The binder covers a patch of strands and neighboring loops on its target, a DUF1579 domain-containing protein from Opitutaceae. It is a 77-residue minibinder that starts out with its third helix against this surface. All structures and binding effects here are computed estimates, untested by experiment.

Target: MTTATSHENSDRAPCADMPSESPGQEHEWLQQFVGEWDLELEIDCGPGRSPMKSRGHERARIFGGFWLESEGRNEDFPYVCRLMLGYDRRQRCYVGTWMDSMSSHLWHYRGTVDATGRILTLETEGPFPPGPDGGLSKFREVTEFKSKDHRVFTSSRWNERGEWQQMVRIDFRRRASA

Starting binder: MDEEEAIKLFIELYERIIKKMGLPDEYIEQAKEEVKKDPKFALLFIFELYLYYGYIPPEFDEELEKVKDELRKLFKK

Here is the predicted structure of the unmutated complex.
């Protein structure tokens, strides 16, 4: 015969009151980034000039089910960077951080994936270059998946003319096995 | 061109660019220090100018291309 003690113990485990959130569609969407990628970087050098090109490598994985974690490096000169990207279900947006070996500024991202499920747009602010009156500059960074093995990244700065000015393009191509 | 000559050309060019752009002298001292540790930093500092400022005065274009080419030749396998 069950008593109040039996119902109390069997119905109320500590795990039943713990956070029970599981990764969802938006977290699963980040799986497309997982793997090893070769990067072809093009930096805009101004009107009428050829871009400065370089090569890089990125390794990305899912950390803890909810988060994309990536490590990148340039292969022509000493440069490393790291991205942590997730989806905040309460805020209904992608959120993350980015850092590199050139400064102590921690970049914070917020963004969304479009209706096609192929384009991620992240926005951030930072002090390089300085914005108007010495404040922060605004950046919009767009990733478009062309296929499971090829994505294009661009970074654009909001300029003094009220226009998004593309600064960087990176083609990410999934690394072929040796 | 050997490595010492290429580094000297880079530093002299970078100093003139930084001064022309009105950027802090600290950038020049950082470049001198880091390039001594690893000359590949010279390419990073050129990359950074384009990335962070999106513009370098065009009078430096020929010299920049020459320095970039020499540095890349030195760093190829």

Q: What happens with lysine in place of the binder's Leu23, asparagine in place of Leu43 and valine in place of Tyr52? Leu23 has no stable target contact, while Leu43 meets target Phe77 and Tyr52 meets target Phe128.

A: By the model, binding is about as likely, so the start remains the running best. Both smaller side chains keep their partners, suggesting some tolerance there.

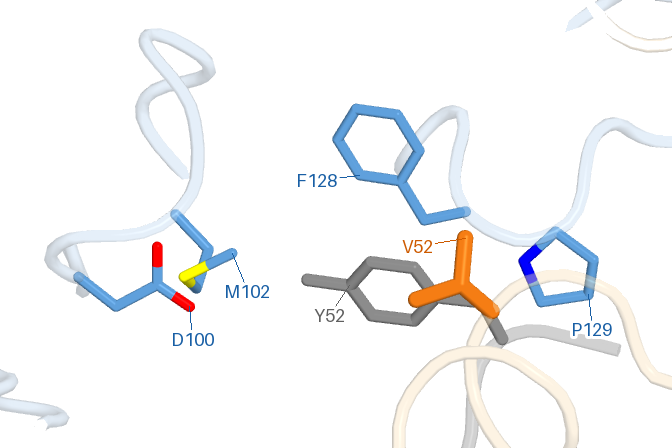
Valine in place of Tyr52 near target Phe128 and Pro129, with old side chains gray, new ones orange and target residues blue. In every panel, a dashed line is a polar contact in that particular model; the text follows the consensus of the predictions, so the two can differ.

Q: What about valine in place of Asp38, phenylalanine in place of Leu43 and aspartate in place of Pro58? Leu43 lies against target Phe77, while Asp38 and Pro58 graze target Pro78 and Arg49, respectively.

A: This design is far less likely to bind, by the model, and is dropped. It cannot be placed reliably on the target, so contacts offer no explanation.

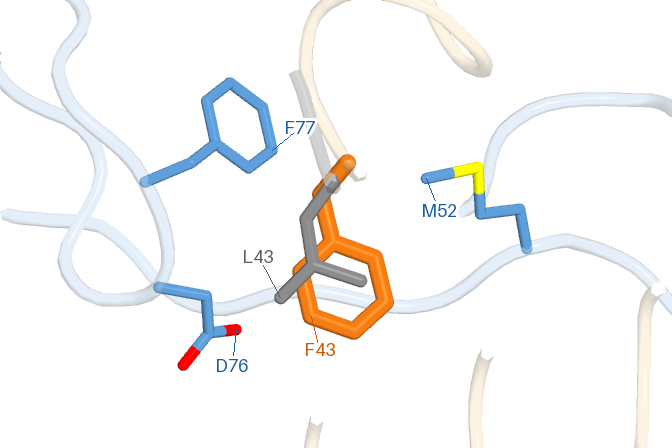
Phenylalanine in place of Leu43, with target Met52, Asp76 and Phe77.

Q: How does the binder fare with phenylalanine in place of Tyr50, proline in place of Asp61 and lysine in place of Arg72? On the target, Tyr50 touches Cys45 and Met52, Asp61 forms a salt bridge with Arg49, and Arg72 brushes Met52 and Lys53.

A: The modelled likelihood of binding is about the same, and the running best stands. Phe50 adds target Ile43, and Lys72 pairs with target Asp76, perhaps offsetting the lost bridge to Arg49.

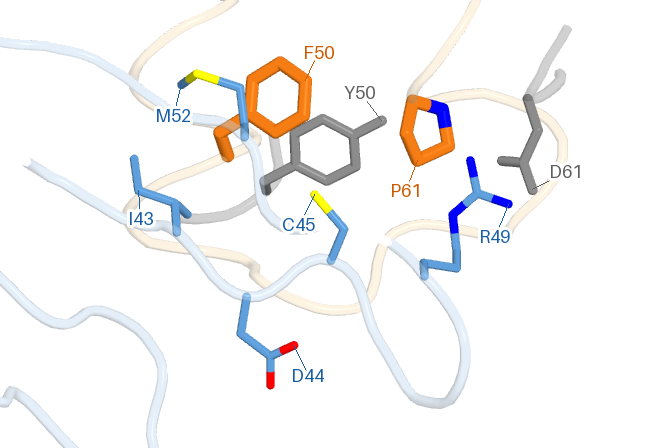
Phenylalanine in place of Tyr50 and proline in place of Asp61, near target Cys45, Arg49 and Met52.

Q: What follows from phenylalanine in place of Leu44, valine in place of Ile46 and phenylalanine in place of Tyr50? On the target, Leu44 contacts Phe77, Tyr79 and Met102, Ile46 contacts Met52, and Tyr50 contacts Cys45 and Met52.

A: The model makes this design less likely to bind, and it is set aside. All keep their partners, but binder Lys40 leaves target Pro78, possibly because the ring at 44 disturbs the fit.

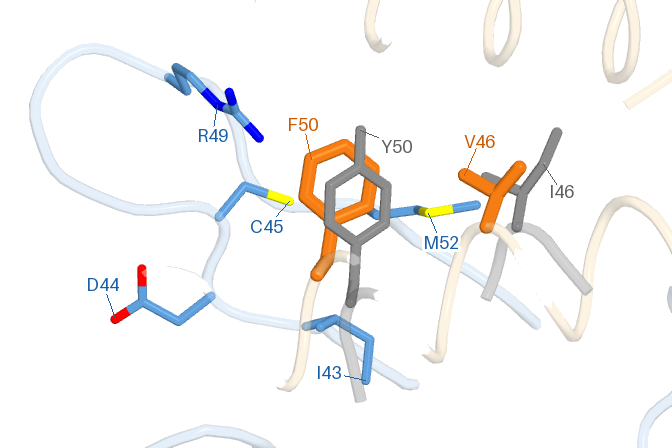
Phenylalanine in place of Tyr50 and valine in place of Ile46, near target Cys45 and Met52.

Q: What about glutamate in place of Lys40, phenylalanine in place of Leu43 and methionine in place of Phe47? All the original residues touch target Phe77, with Lys40 also reaching Pro78, and Phe47 reaching Ile43 and Met52.

A: Binding is far less likely, by the model, and none is kept. Phe43 adds target Met52, but Glu40 only skims target Asp76 and Phe77. Repulsion between the acids may contribute.

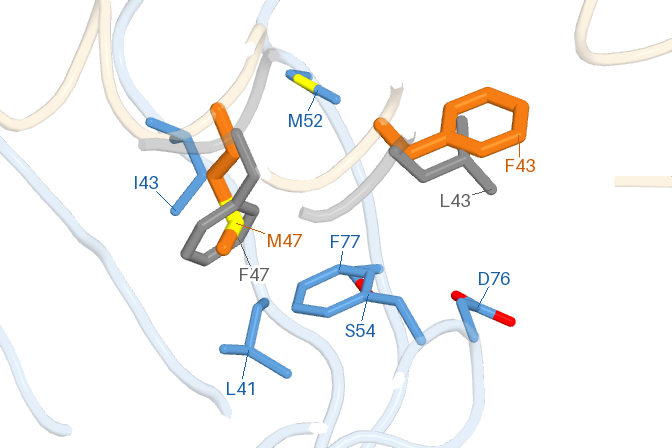
Methionine in place of Phe47 and phenylalanine in place of Leu43, near target Ile43, Met52 and Phe77.

Q: What comes of tyrosine in place of Phe41, isoleucine in place of Phe47 and valine in place of Asp61? On the target, Phe41 rests against Pro78, Phe47 sits among Ile43, Met52 and Phe77, and Asp61 pairs with Arg49.

A: The result is less likely to bind, by the model, and is discarded. The partners persist, but valine cannot form the salt bridge, and binder Ile46 leaves target Met52. No single cause is isolated.

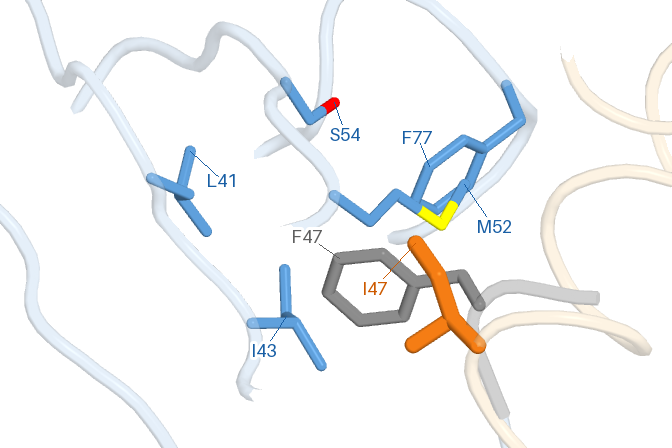
Isoleucine in place of Phe47, near target Ile43, Met52 and Phe77.

Q: And methionine in place of Phe47, leucine in place of Tyr53 and tyrosine in place of Asp61? Phe47 meets target Ile43, Met52 and Phe77, the loop residue Tyr53 meets target Pro129, and Asp61 bridges to target Arg49.

A: By the model, this one is less likely to bind, so the running best stays. The binder shifts, Leu53 moves to target Cys45, and the bridge disappears. Binder Met47 and Ile46 both lose target Met52, which may weaken the hydrophobic center.

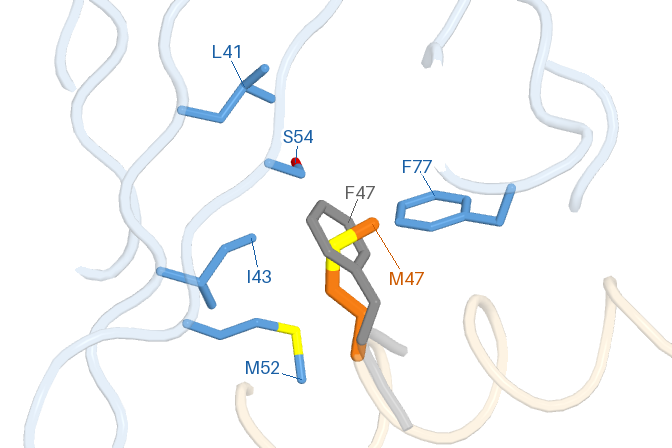
Methionine in place of Phe47, with target Ile43, Met52 and Phe77.

Q: What does phenylalanine in place of Leu44 do alone? The leucine nestles against target Phe77, Tyr79 and Met102.

A: The design is far less likely to bind, by the model, and is dropped. The ring keeps those partners, but binder Lys40 loses target Pro78 and binder Leu43 loses target Phe77. It is probably too bulky for the helix to sit closely.

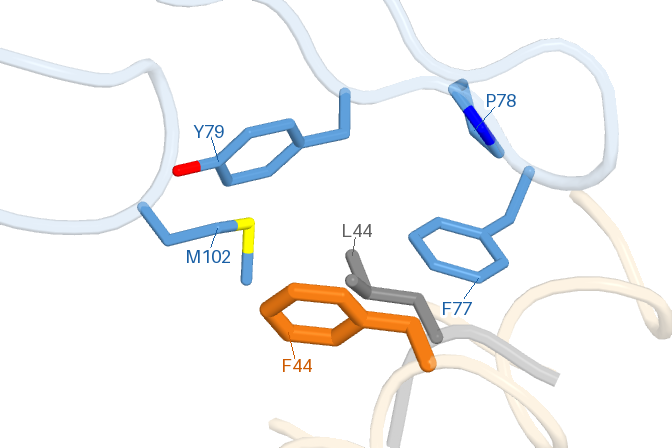
Phenylalanine in place of Leu44, among target Phe77, Tyr79 and Met102.

Q: What about histidine in place of Lys40, tryptophan in place of Leu43 and tryptophan in place of Pro58? On the target, Lys40 touches Phe77 and Pro78, Leu43 touches Phe77, and Pro58 grazes Arg49.

A: Modelled binding is less likely, and these are not kept. Trp43 adds target Met52, but His40 loses target Pro78 and binder Leu44 loses target Tyr79. A large ring at 43 may crowd the helix.

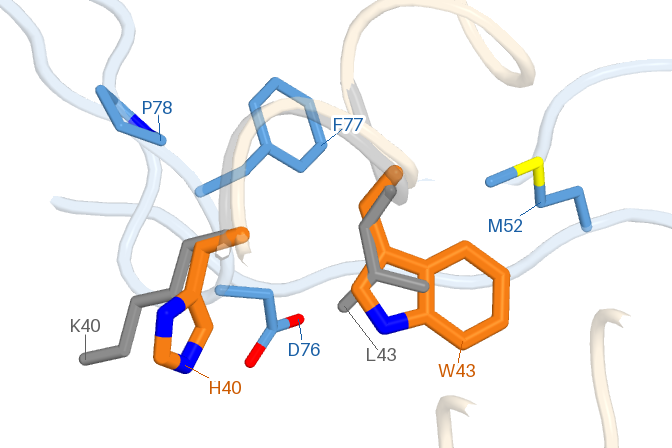
Tryptophan in place of Leu43 and histidine in place of Lys40, near target Met52, Phe77 and Pro78.

Q: What happens with lysine in place of Glu48, a third-helix residue in faint contact with target Met102?

A: The design is more likely to bind, by the model, and becomes the running best. Lys48 is also only in faint contact, so packing does not explain the gain. Reversing the charge may improve the local electrostatics.

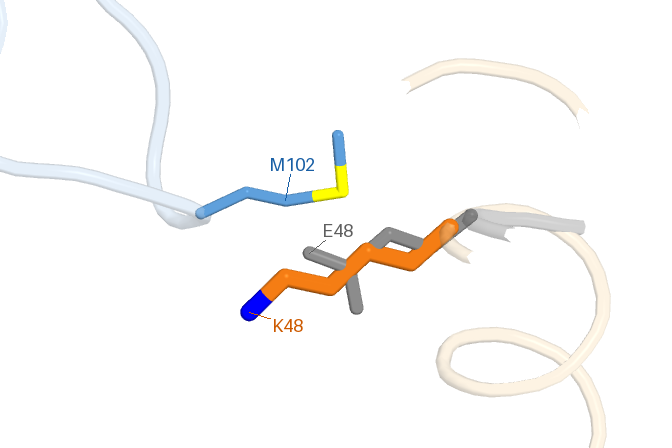
Lysine in place of Glu48, beside target Met102.

Q: With Lys48 retained, what about valine in place of Phe47, histidine in place of Glu65 and arginine in place of Lys76? Phe47 touches target Ile43, Met52 and Phe77, while the others have no lasting target contact.

A: By the model, binding is more likely, and all three mutations join the running best. Val47 keeps its partners, His65 reaches target Arg49, and binder Lys48 hydrogen-bonds to the backbone of target Met102. These new contacts may help, though credit cannot be divided.

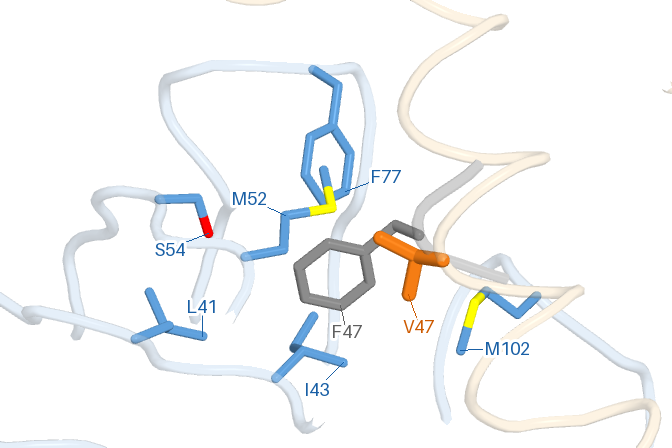
Valine in place of Phe47, with target Ile43, Met52, Phe77 and Met102.

Q: What comes of arginine in place of Lys48, histidine in place of Tyr50 and alanine in place of Gly54? On the target, Lys48 bonds to the Met102 backbone, Tyr50 touches Cys45, and Gly54 skims Pro129.

A: This variant is less likely to bind, by the model, and is set aside. Arg48 and His50 preserve their contacts and Ala54 settles against target Pro129, while binder Leu43 loses target Met52. The cause is unclear.

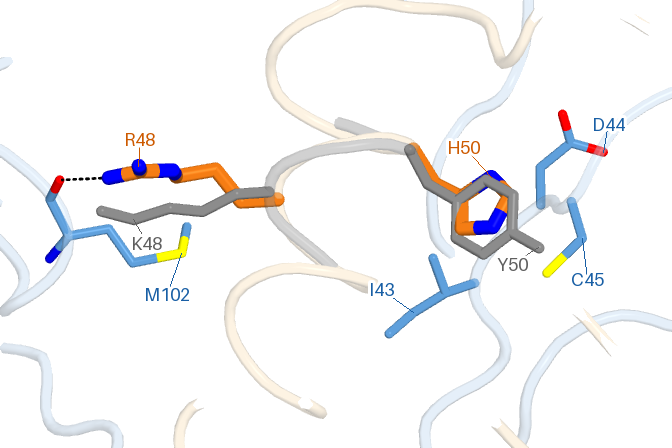
Histidine in place of Tyr50 and arginine in place of Lys48, near target Cys45 and Met102.

Q: How about tyrosine in place of Phe41, threonine in place of Val47 and lysine in place of His65? On the target, Phe41 contacts Pro78, Val47 contacts Ile43, Met52 and Phe77, and His65 contacts Arg49.

A: The model finds binding far less likely, and the running best holds. Thr47 loses target Ile43, Lys65 has no stable partner, and binder Glu62 loses a salt bridge to target Arg49. That arginine may repel the new lysine.

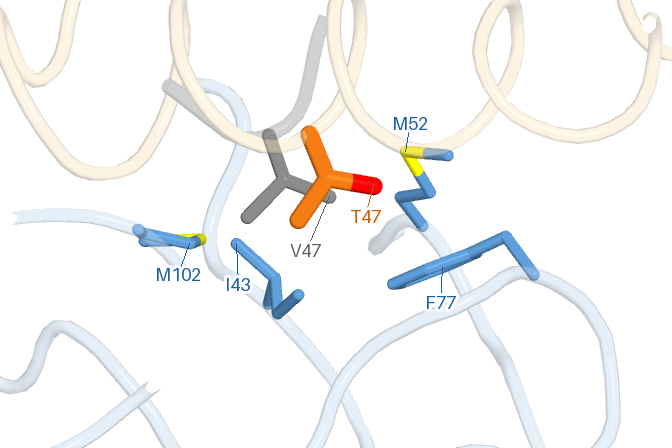
Threonine in place of Val47, near target Ile43, Met52 and Phe77.

Q: What follows from lysine in place of Phe41, alanine in place of Leu44 and isoleucine in place of Leu51? On the target, Phe41 meets Pro78, Leu44 meets Phe77 and Met102, and Leu51 spans Ile43, Met167 and Val168.

A: The design is far less likely to bind, by the model, and is discarded. Lys41 and Ala44 keep their partners, but Ile51 retains only target Ile43, and binder Glu62 loses its bridge. Reduced hydrophobic burial is a plausible cause.

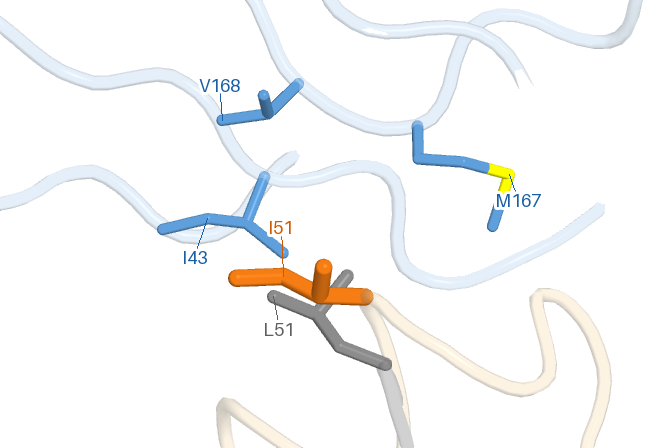
Isoleucine in place of Leu51, with target Ile43, Met167 and Val168.

Q: What about histidine in place of Val47, aspartate in place of Lys68 and lysine in place of Arg72? On the target, Val47 touches Ile43, Met52 and Phe77, Lys68 touches Cys45 and Met52, and Arg72 touches Met52 and hydrogen-bonds to the Lys53 backbone.

A: Binding is more likely, by the model, and all three are kept. His47 adds target Lys53, Asp68 keeps target Met52, and Lys72 preserves its hydrogen bond, although binder Lys48 loses its own. Binder Ile46 and Tyr50 regain target Met52, so better packing there may explain the gain.

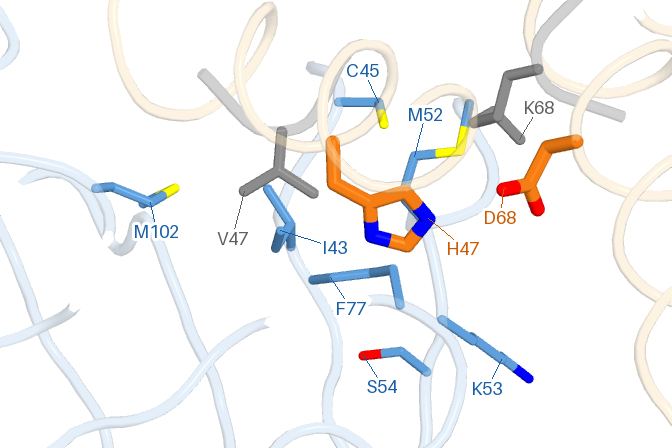
Histidine in place of Val47 and aspartate in place of Lys68, near target Ile43, Met52, Lys53 and Phe77.

That design is the overall best, carrying His47, Lys48, His65, Asp68, Lys72 and Arg76. By the model, it is far more likely to bind than the start, with a confidently predicted interface.

Final binder: MDEEEAIKLFIELYERIIKKMGLPDEYIEQAKEEVKKDPKFALLFIHKLYLYYGYIPPEFDEELHKVDDELKKLFRK

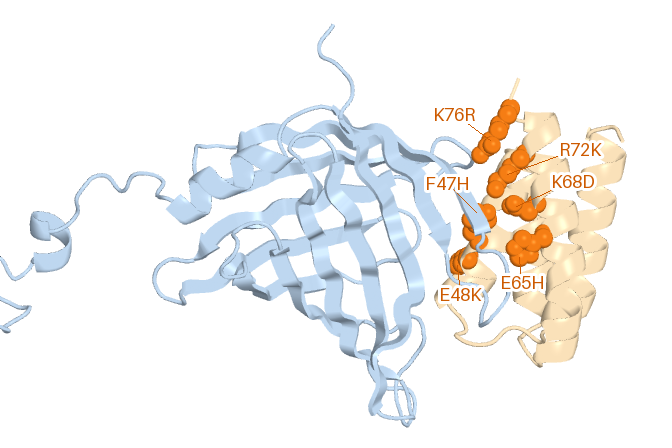
The final complex, with the target pale blue, the binder pale orange and side chains that differ from the start as orange spheres.

The predictions favor a third helix fitted closely over target Ile43, Met52, Phe77 and Met102. On the binder, they favor leucine at 44 and lysine over glutamate at 48, the preferences tested singly. Evidence from combined mutations supports keeping Lys40 and Phe41 by target Pro78, a moderate side chain at 43, hydrophobic Ile46 and Leu51, and an aromatic ring at 50. Histidine or valine can serve at 47, where contact with target Ile43 appears useful.

The best design's fourth helix adds polar anchors: Asp61 pairs with target Arg49, while His65 and Lys72 hydrogen-bond to the backbones of target Ser50 and Lys53. The predictions argue most directly against phenylalanine at binder position 44, and more tentatively against large rings at 43, an acid at 40, or trimming hydrophobic contact at 44 and 51.